# Shaping a minibinder against a C40 family peptidase

The target is a C40 family peptidase from Actinospicaceae, or possibly one domain of it. The site centres on a short strand, flanked by loops and helical segments.

Target sequence: MITAGAGVAGSSEASAGVRAHHHHARTARHHHHHHEAMVERRPARRPTIVLQPPPSSTSTRGRIALDFAIRQIGKPYVYGGAGPDSYDCSGLTQRAWRAAGVRIPRTTWEQARFGAPVSLDRIQPGDLVIFYADASHVGLYAGDGKVVVAPHQGTYVTVQLMKWMPVHTVRRPG

The starting design, a helical minibinder of 82 residues: MTKEELEKAVKDKSLTLSELYIQLQTMIFDAGKKLGDPEAFKEYIRRLFEILEEHLDPEDAEDMIELLMELAKMVLEKAKKQ

Folding the sequences together gives this model.
Amino acid sequence: MITAGAGVAGSSEASAGVRAHHHHARTARHHHHHHEAMVERRPARRPTIVLQPPPSSTSTRGRIALDFAIRQIGKPYVYGGAGPDSYDCSGLTQRAWRAAGVRIPRTTWEQARFGAPVSLDRIQPGDLVIFYADASHVGLYAGDGKVVVAPHQGTYVTVQLMKWMPVHTVRRPG
Amino acid sequence: MTKEELEKAVKDKSLTLSELYIQLQTMIFDAGKKLGDPEAFKEYIRRLFEILEEHLDPEDAEDMIELLMELAKMVLEKAKKQ
């Protein structure tokens, strides 16, 4: 089915301003052990710190923005959406940072130039992760290589792995 | 998308991992709305995971399943709120 990548992936962002988003990449063994996934001896809690939130005793604005974005998981993507019932990618990040008391620009390409640039090895929860060379998609870093995003029409706010999409830049609004 | 279409897409590598996850997300949300019985929903999820484990590289399958399991739990929780 094409929707995910074809016409939209139009790797290029149309320009028209409010457009939030899109893109991605289009474009991903064998033999392993699988049991009833919901009930398994597979350890759901790994010794990694992935399953634990960052130390919350020092709540940062990025942490507050991330917590807001996590509460939006399951809400639909709607082009131009900026909450409370629906979001596009940059509307989600904008609303999340607004919850943290920081105003950031509405569009993804403006967000790609806002705040302080952050190298990947210093990324923190709440940082804006802008994807693709044309800066056509954005999410909030959620720790452990994860991002909260609103992907595209027909989908819902969700968590993805950051490595599944090419990172263009990372920004820290506040 | 049906399970057969999903299995073919995974085997053919016609979707990126991000695209695959998003298709699975949609399928899981739709199944949560359509299947009222929690056990039927869990069985549906189990069968999706079997397809992933059988056809994706183990590391990719593990990553995908970890995220999908969290999503499935959220769908179950939302269904109970009402």

The binder's second and fourth helices meet the target's strand from Thr158 to Leu161, with Tyr156 at one end and Lys163 and Trp164 at the other. Every change is made to the working design, the best binder so far, and residues numbered above 82 always belong to the target. All structures and outcomes here are computed, and none has been confirmed by experiment.

## The edge beside target Lys163

What happens to predicted affinity when we change Asp60 to Glu and Asp63 to Glu? It rises, and both changes enter the working design. Like the aspartate, Glu63 lies against target Leu161 and forms a salt bridge with Lys163, while position 60 has no steady contact either way. The pose shifts, and binder Asp30 and Lys33 gain hydrogen bonds to Tyr156. A longer acid may let the binder resettle while keeping its salt bridge, but we cannot credit either change alone.

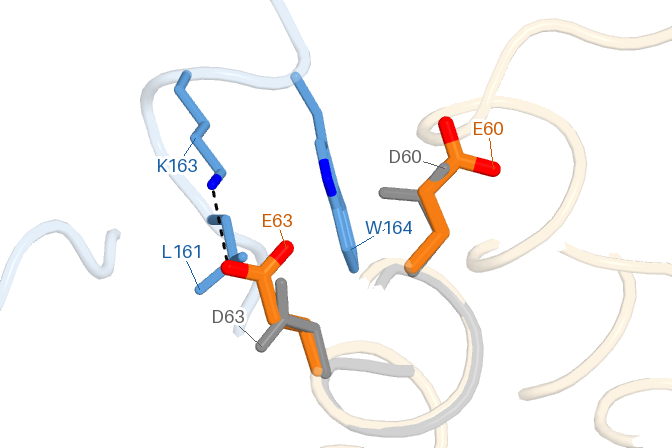
Asp60 to Glu and Asp63 to Glu, with old side chains gray, new ones orange, and target Leu161, Lys163 and Trp164 blue. The close-ups each come from a single predicted structure, whose polar contacts are dashed; the text follows the consensus of the predictions, so the two can differ.

## The second helix and target Tyr156

Which is predicted to bind more tightly, the working design or a variant with Glu19 to Tyr and Lys33 to Leu? The working design. Neither residue at 19 touches the target steadily. Leu33 still rests on target Tyr156 but cannot make lysine's hydrogen bond, a plausible cost, though the two changes are not separated.

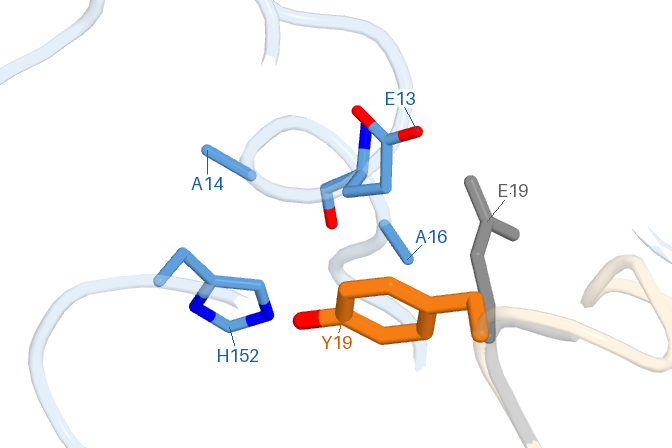
Glu19 to Tyr, with target Glu13, Ala14, Ala16 and His152.

Would you expect Phe29 to Leu to loosen the binder's hold? Yes, the modelled hold loosens. Phenylalanine touches both Gly74 and Tyr156 of the target, whereas leucine keeps only Tyr156, in a different pose. The broad ring seems better suited to spanning the two loops.

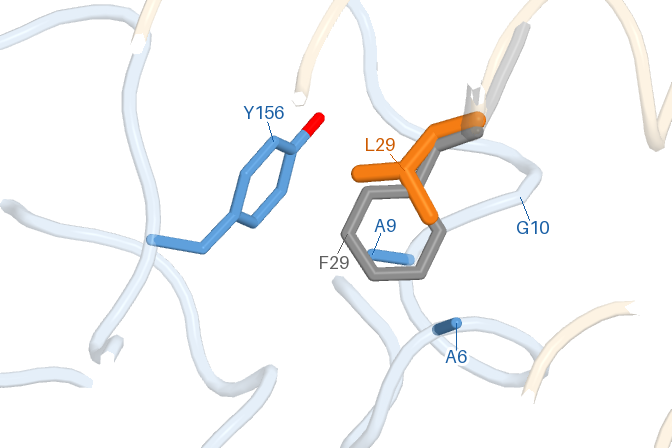
Phe29 to Leu, with target Ala6, Ala9, Gly10 and Tyr156.

## Target Lys163 and the Pro151 loop

How does Glu63 to Lys fare against the target? It is predicted to fare worse. The contact with target Leu161 survives, but the salt bridge gives way to a positive charge beside Lys163. Repulsion is the likely cause, and binder Tyr21 and Gln25 also lose packing as the pose shifts.

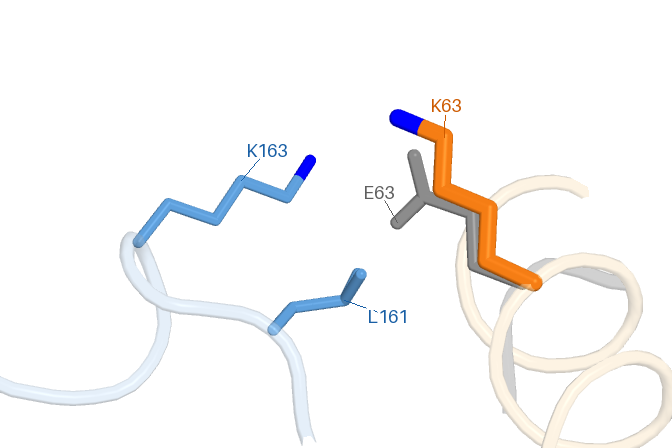
Glu63 to Lys, with target Leu161 and Lys163.

Is Ile22 to Lys tolerated without loss of affinity? No, predicted affinity drops sharply. Isoleucine, on the second helix, nestles among target Pro151, His152, Thr155 and Gln160. Lysine keeps only the first two, and binder Ser18 loses its hydrogen bond to Gln160. This spot probably suits a compact, nonpolar side chain better than a flexible, charged one.

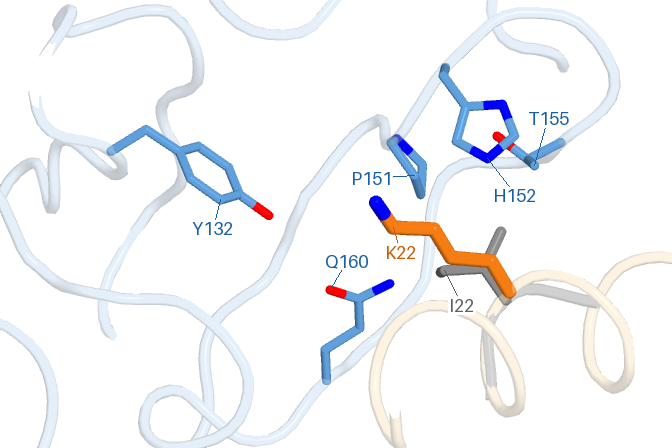
Ile22 to Lys, with target Pro151, His152, Thr155 and Gln160.

## Target Trp164 and the central strand

Does Leu17 to Phe with Leu71 to Met give a better, worse or equivalent binder? A far worse one, by prediction. Leu17 rests on target Trp164, while Leu71, on the fourth helix, has no steady partner on the target. The variant cannot be placed reliably, so its contacts cannot tell us which change is responsible.

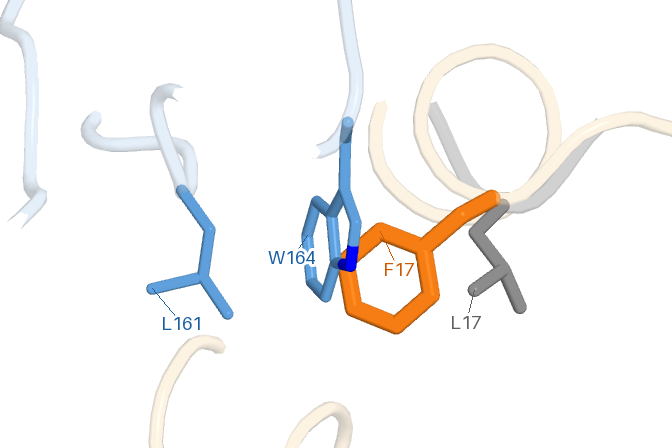
Leu17 to Phe, overlaid on the working design's pose, with target Leu161 and Trp164.

How does predicted affinity respond to Tyr21 to Glu with Gln25 to Pro? It holds roughly steady, and the working design stays. Tyr21 lies along the target strand, hydrogen bonding to Thr158 and the backbone of Val159. In a different pose, Glu21 bonds to the backbone of Leu161 and still touches Gln160 and Trp164, while Pro25 trades glutamine's contacts with Tyr156 for Thr158. Proline usually strains a helix, but here the new contacts may offset the losses.

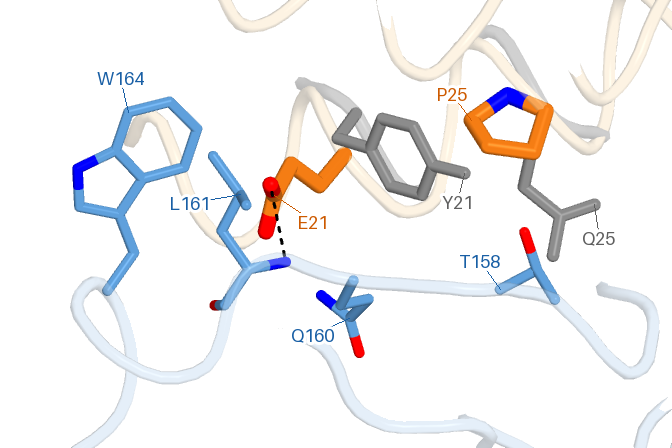
Tyr21 to Glu and Gln25 to Pro, with target Thr158, Gln160, Leu161 and Trp164.

Which should bind more tightly, a variant with Leu67 to Asn and Glu70 to Lys, or the working design? Neither; the predictions look equivalent, and the pair is left behind. Leu67, on the fourth helix, covers target Lys146, Gln160, Leu161 and Trp164. Asn67 offers just a hydrogen bond to Lys146, and Lys70 brings a like charge near that same lysine. Binder Tyr21 loses its hydrogen bonds, but Ser18, Glu19 and Gln25 gain new ones, perhaps enough to compensate.

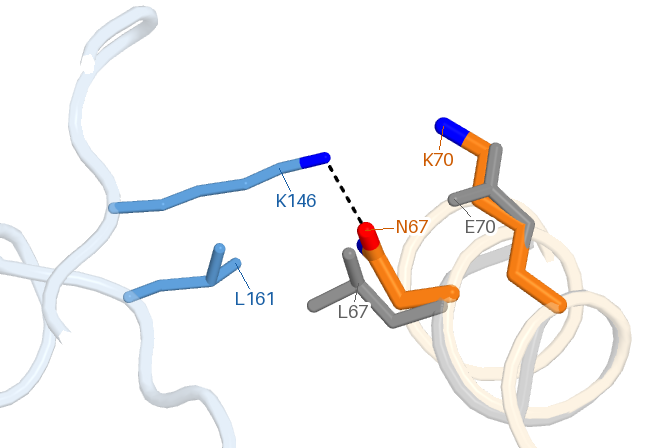
Leu67 to Asn and Glu70 to Lys, with target Lys146 and Leu161.

Would Gln25 to Ile loosen the hold? No, the predicted hold is about the same, and glutamine stays. Isoleucine gives up the hydrogen bond to the backbone of target Tyr156 and leans on Thr158, from which binder Tyr21 withdraws. It looks like an even trade.

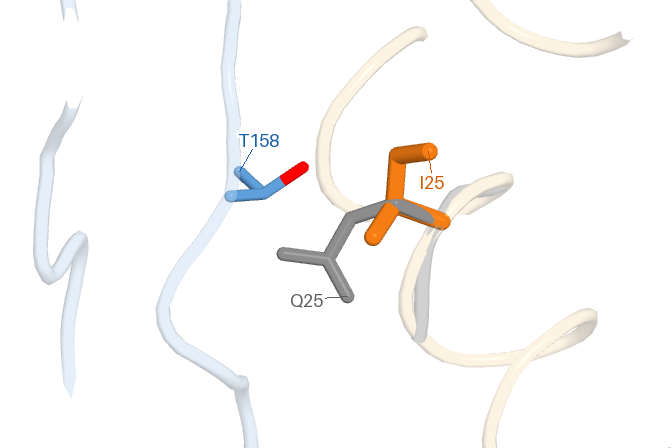
Gln25 to Ile, with target Thr158.

## The flanks of the strand

How does Glu63 to Arg compare with the working design? It fares far worse in the prediction. No trustworthy pose emerges, so we have no new contacts to read. Arginine, like lysine, replaces the acid that pairs with target Lys163, which suggests that positive charge is unwelcome here.

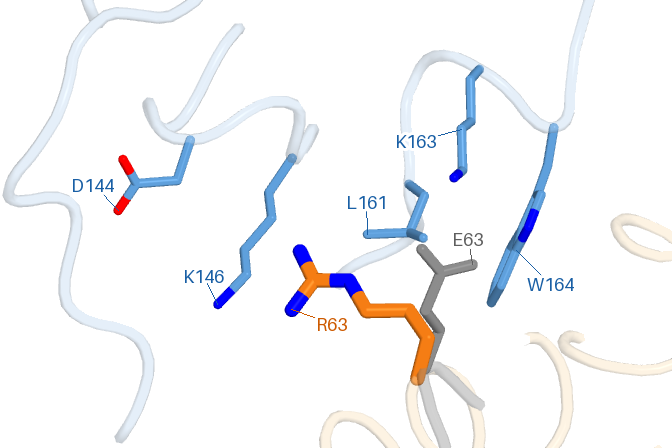
Glu63 to Arg, overlaid on the working design's pose, with target Lys146, Leu161, Lys163 and Trp164.

Can the binder take Met74 to Val without losing affinity? No, computed affinity falls. Methionine reaches from the fourth helix to target Ile73, and valine, probably too short, makes no lasting contact. Binder Ile22 also slips off Gln160, and binder Asp30 loses its hydrogen bond to Tyr156.

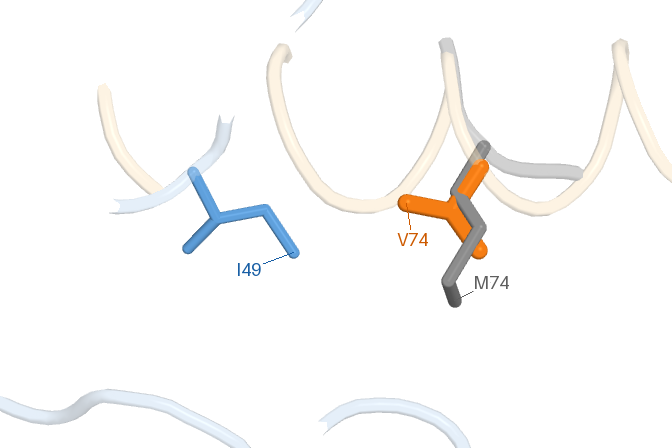
Met74 to Val, with target Ile49.

Is the binder better, worse or equivalent with Thr26 to Ser? It is predicted to be worse. Threonine only grazes target Gly154, Thr155 and Tyr156, and serine loses even that, although binder Gln25 gains a hydrogen bond to Thr158. The methyl group may help seat the second helix, but such faint contacts explain little.

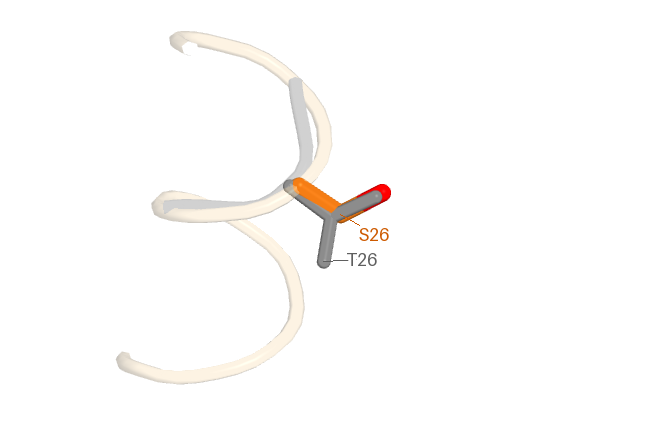
Thr26 to Ser, with no target residue near enough to draw.

## The fourth helix

What does Leu67 to Ala do to predicted affinity? It lowers it. Alanine keeps none of leucine's contacts with target Lys146, Gln160, Leu161 and Trp164, and the binder takes a different pose. Unlike asparagine, it has no side-chain hydrogen bond to offer in exchange, which may be part of the difference.

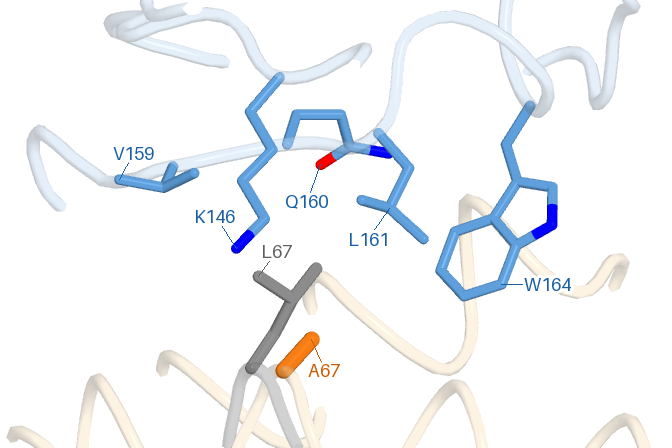
Leu67 to Ala, with target Lys146, Val159, Gln160, Leu161 and Trp164.

Which holds the target more tightly, the working design or a variant with Leu67 to Phe and Leu71 to Val? The working design, by a wide predicted margin. The variant finds no dependable placement. The ring may crowd leucine's site, or Leu71 may support the binder's own fold. Both steps that alter Leu71 fare badly, but neither isolates it.

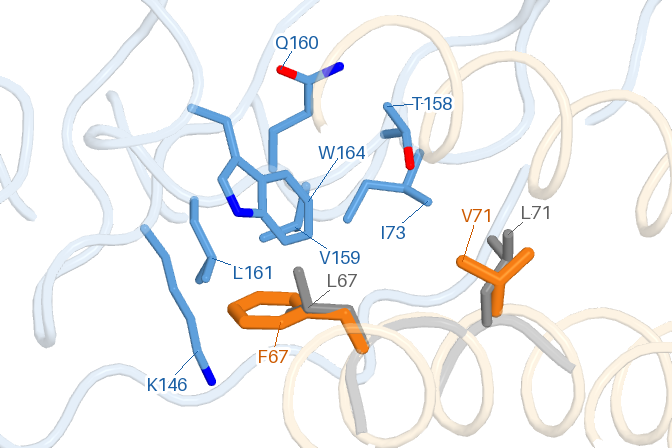
Leu67 to Phe and Leu71 to Val, overlaid on the working design's pose, with target Ile73, Lys146, Val159, Leu161 and Trp164.

Would you expect Lys78 to Arg to loosen the hold? No, the predicted hold tightens, and Arg78 joins the working design. Lysine has no steady contact here, whereas arginine hydrogen bonds to the backbone of target Ile73, probably helped by its longer reach and several donor groups. As the pose shifts, binder Thr26 and Asp30 settle against Tyr156, though Tyr21, Ile22 and Gln25 give up some packing.

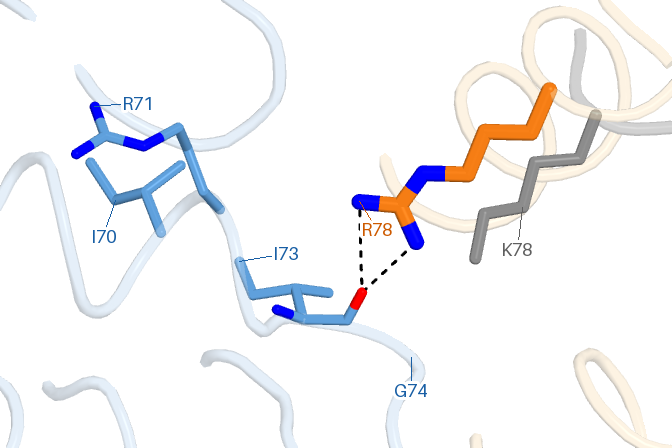
Lys78 to Arg, with target Ile70, Arg71, Ile73 and Gly74.

## Between target Tyr156 and Thr158

How does Gln25 to Met fare? It is predicted to fare better, and the change is kept. Glutamine now touches target Thr158 and hydrogen bonds to the backbone of Tyr156. Methionine forgoes that bond but lies against both residues. Isoleucine and proline, tried before Arg78 was present, reach only Thr158, so a long, flexible, nonpolar chain may be what bridges the gap.

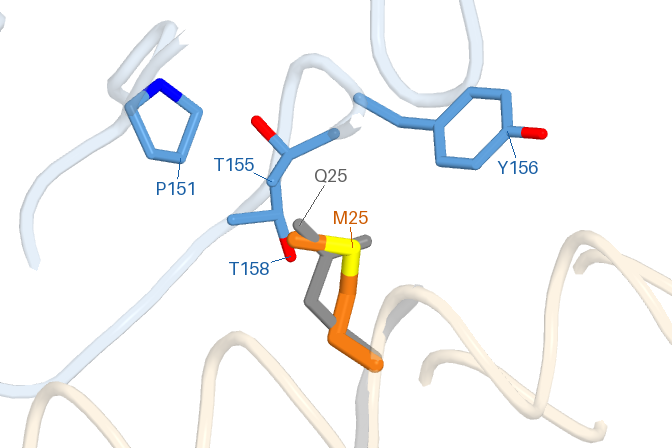
Gln25 to Met, with target Pro151, Thr155, Tyr156 and Thr158.

## The whole interface

The best design carries Asp60 to Glu, Asp63 to Glu, Lys78 to Arg and Gln25 to Met. It is predicted to bind far better than the start, with a confidently modelled interface.

Its sequence: MTKEELEKAVKDKSLTLSELYIQLMTMIFDAGKKLGDPEAFKEYIRRLFEILEEHLDPEEAEEMIELLMELAKMVLERAKKQ

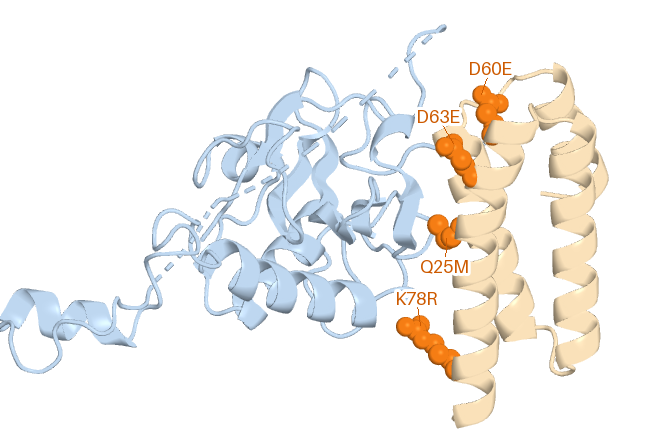
The final complex, with the target pale blue, the binder pale orange, and side chains that differ from the start as orange spheres.

So what does this target want? On the binder's second helix, the predictions favor nonpolar side chains fitted to the target's loops: isoleucine at 22 against Pro151 and Thr155, methionine at 25 across Tyr156 and Thr158, and an aromatic ring at 29. Binder Thr26, Asp30 and Lys33 also gather around Tyr156, the last two with hydrogen bonds. Binder Ser18 and Tyr21 bond to the strand and join Leu17 and Met64 on Trp164.

On the fourth helix, they favor an acid at 63 facing target Lys163, leucine at 67 over the strand, and long side chains reaching target Ile73: methionine at 74 for packing and arginine at 78 for a backbone hydrogen bond. They argue against positive charge at 22 or 63, against trimming 26, 29 or 74, and against alanine at 67. Phenylalanine at 17 or 67 is also disfavored, at least when Leu71 changes with it.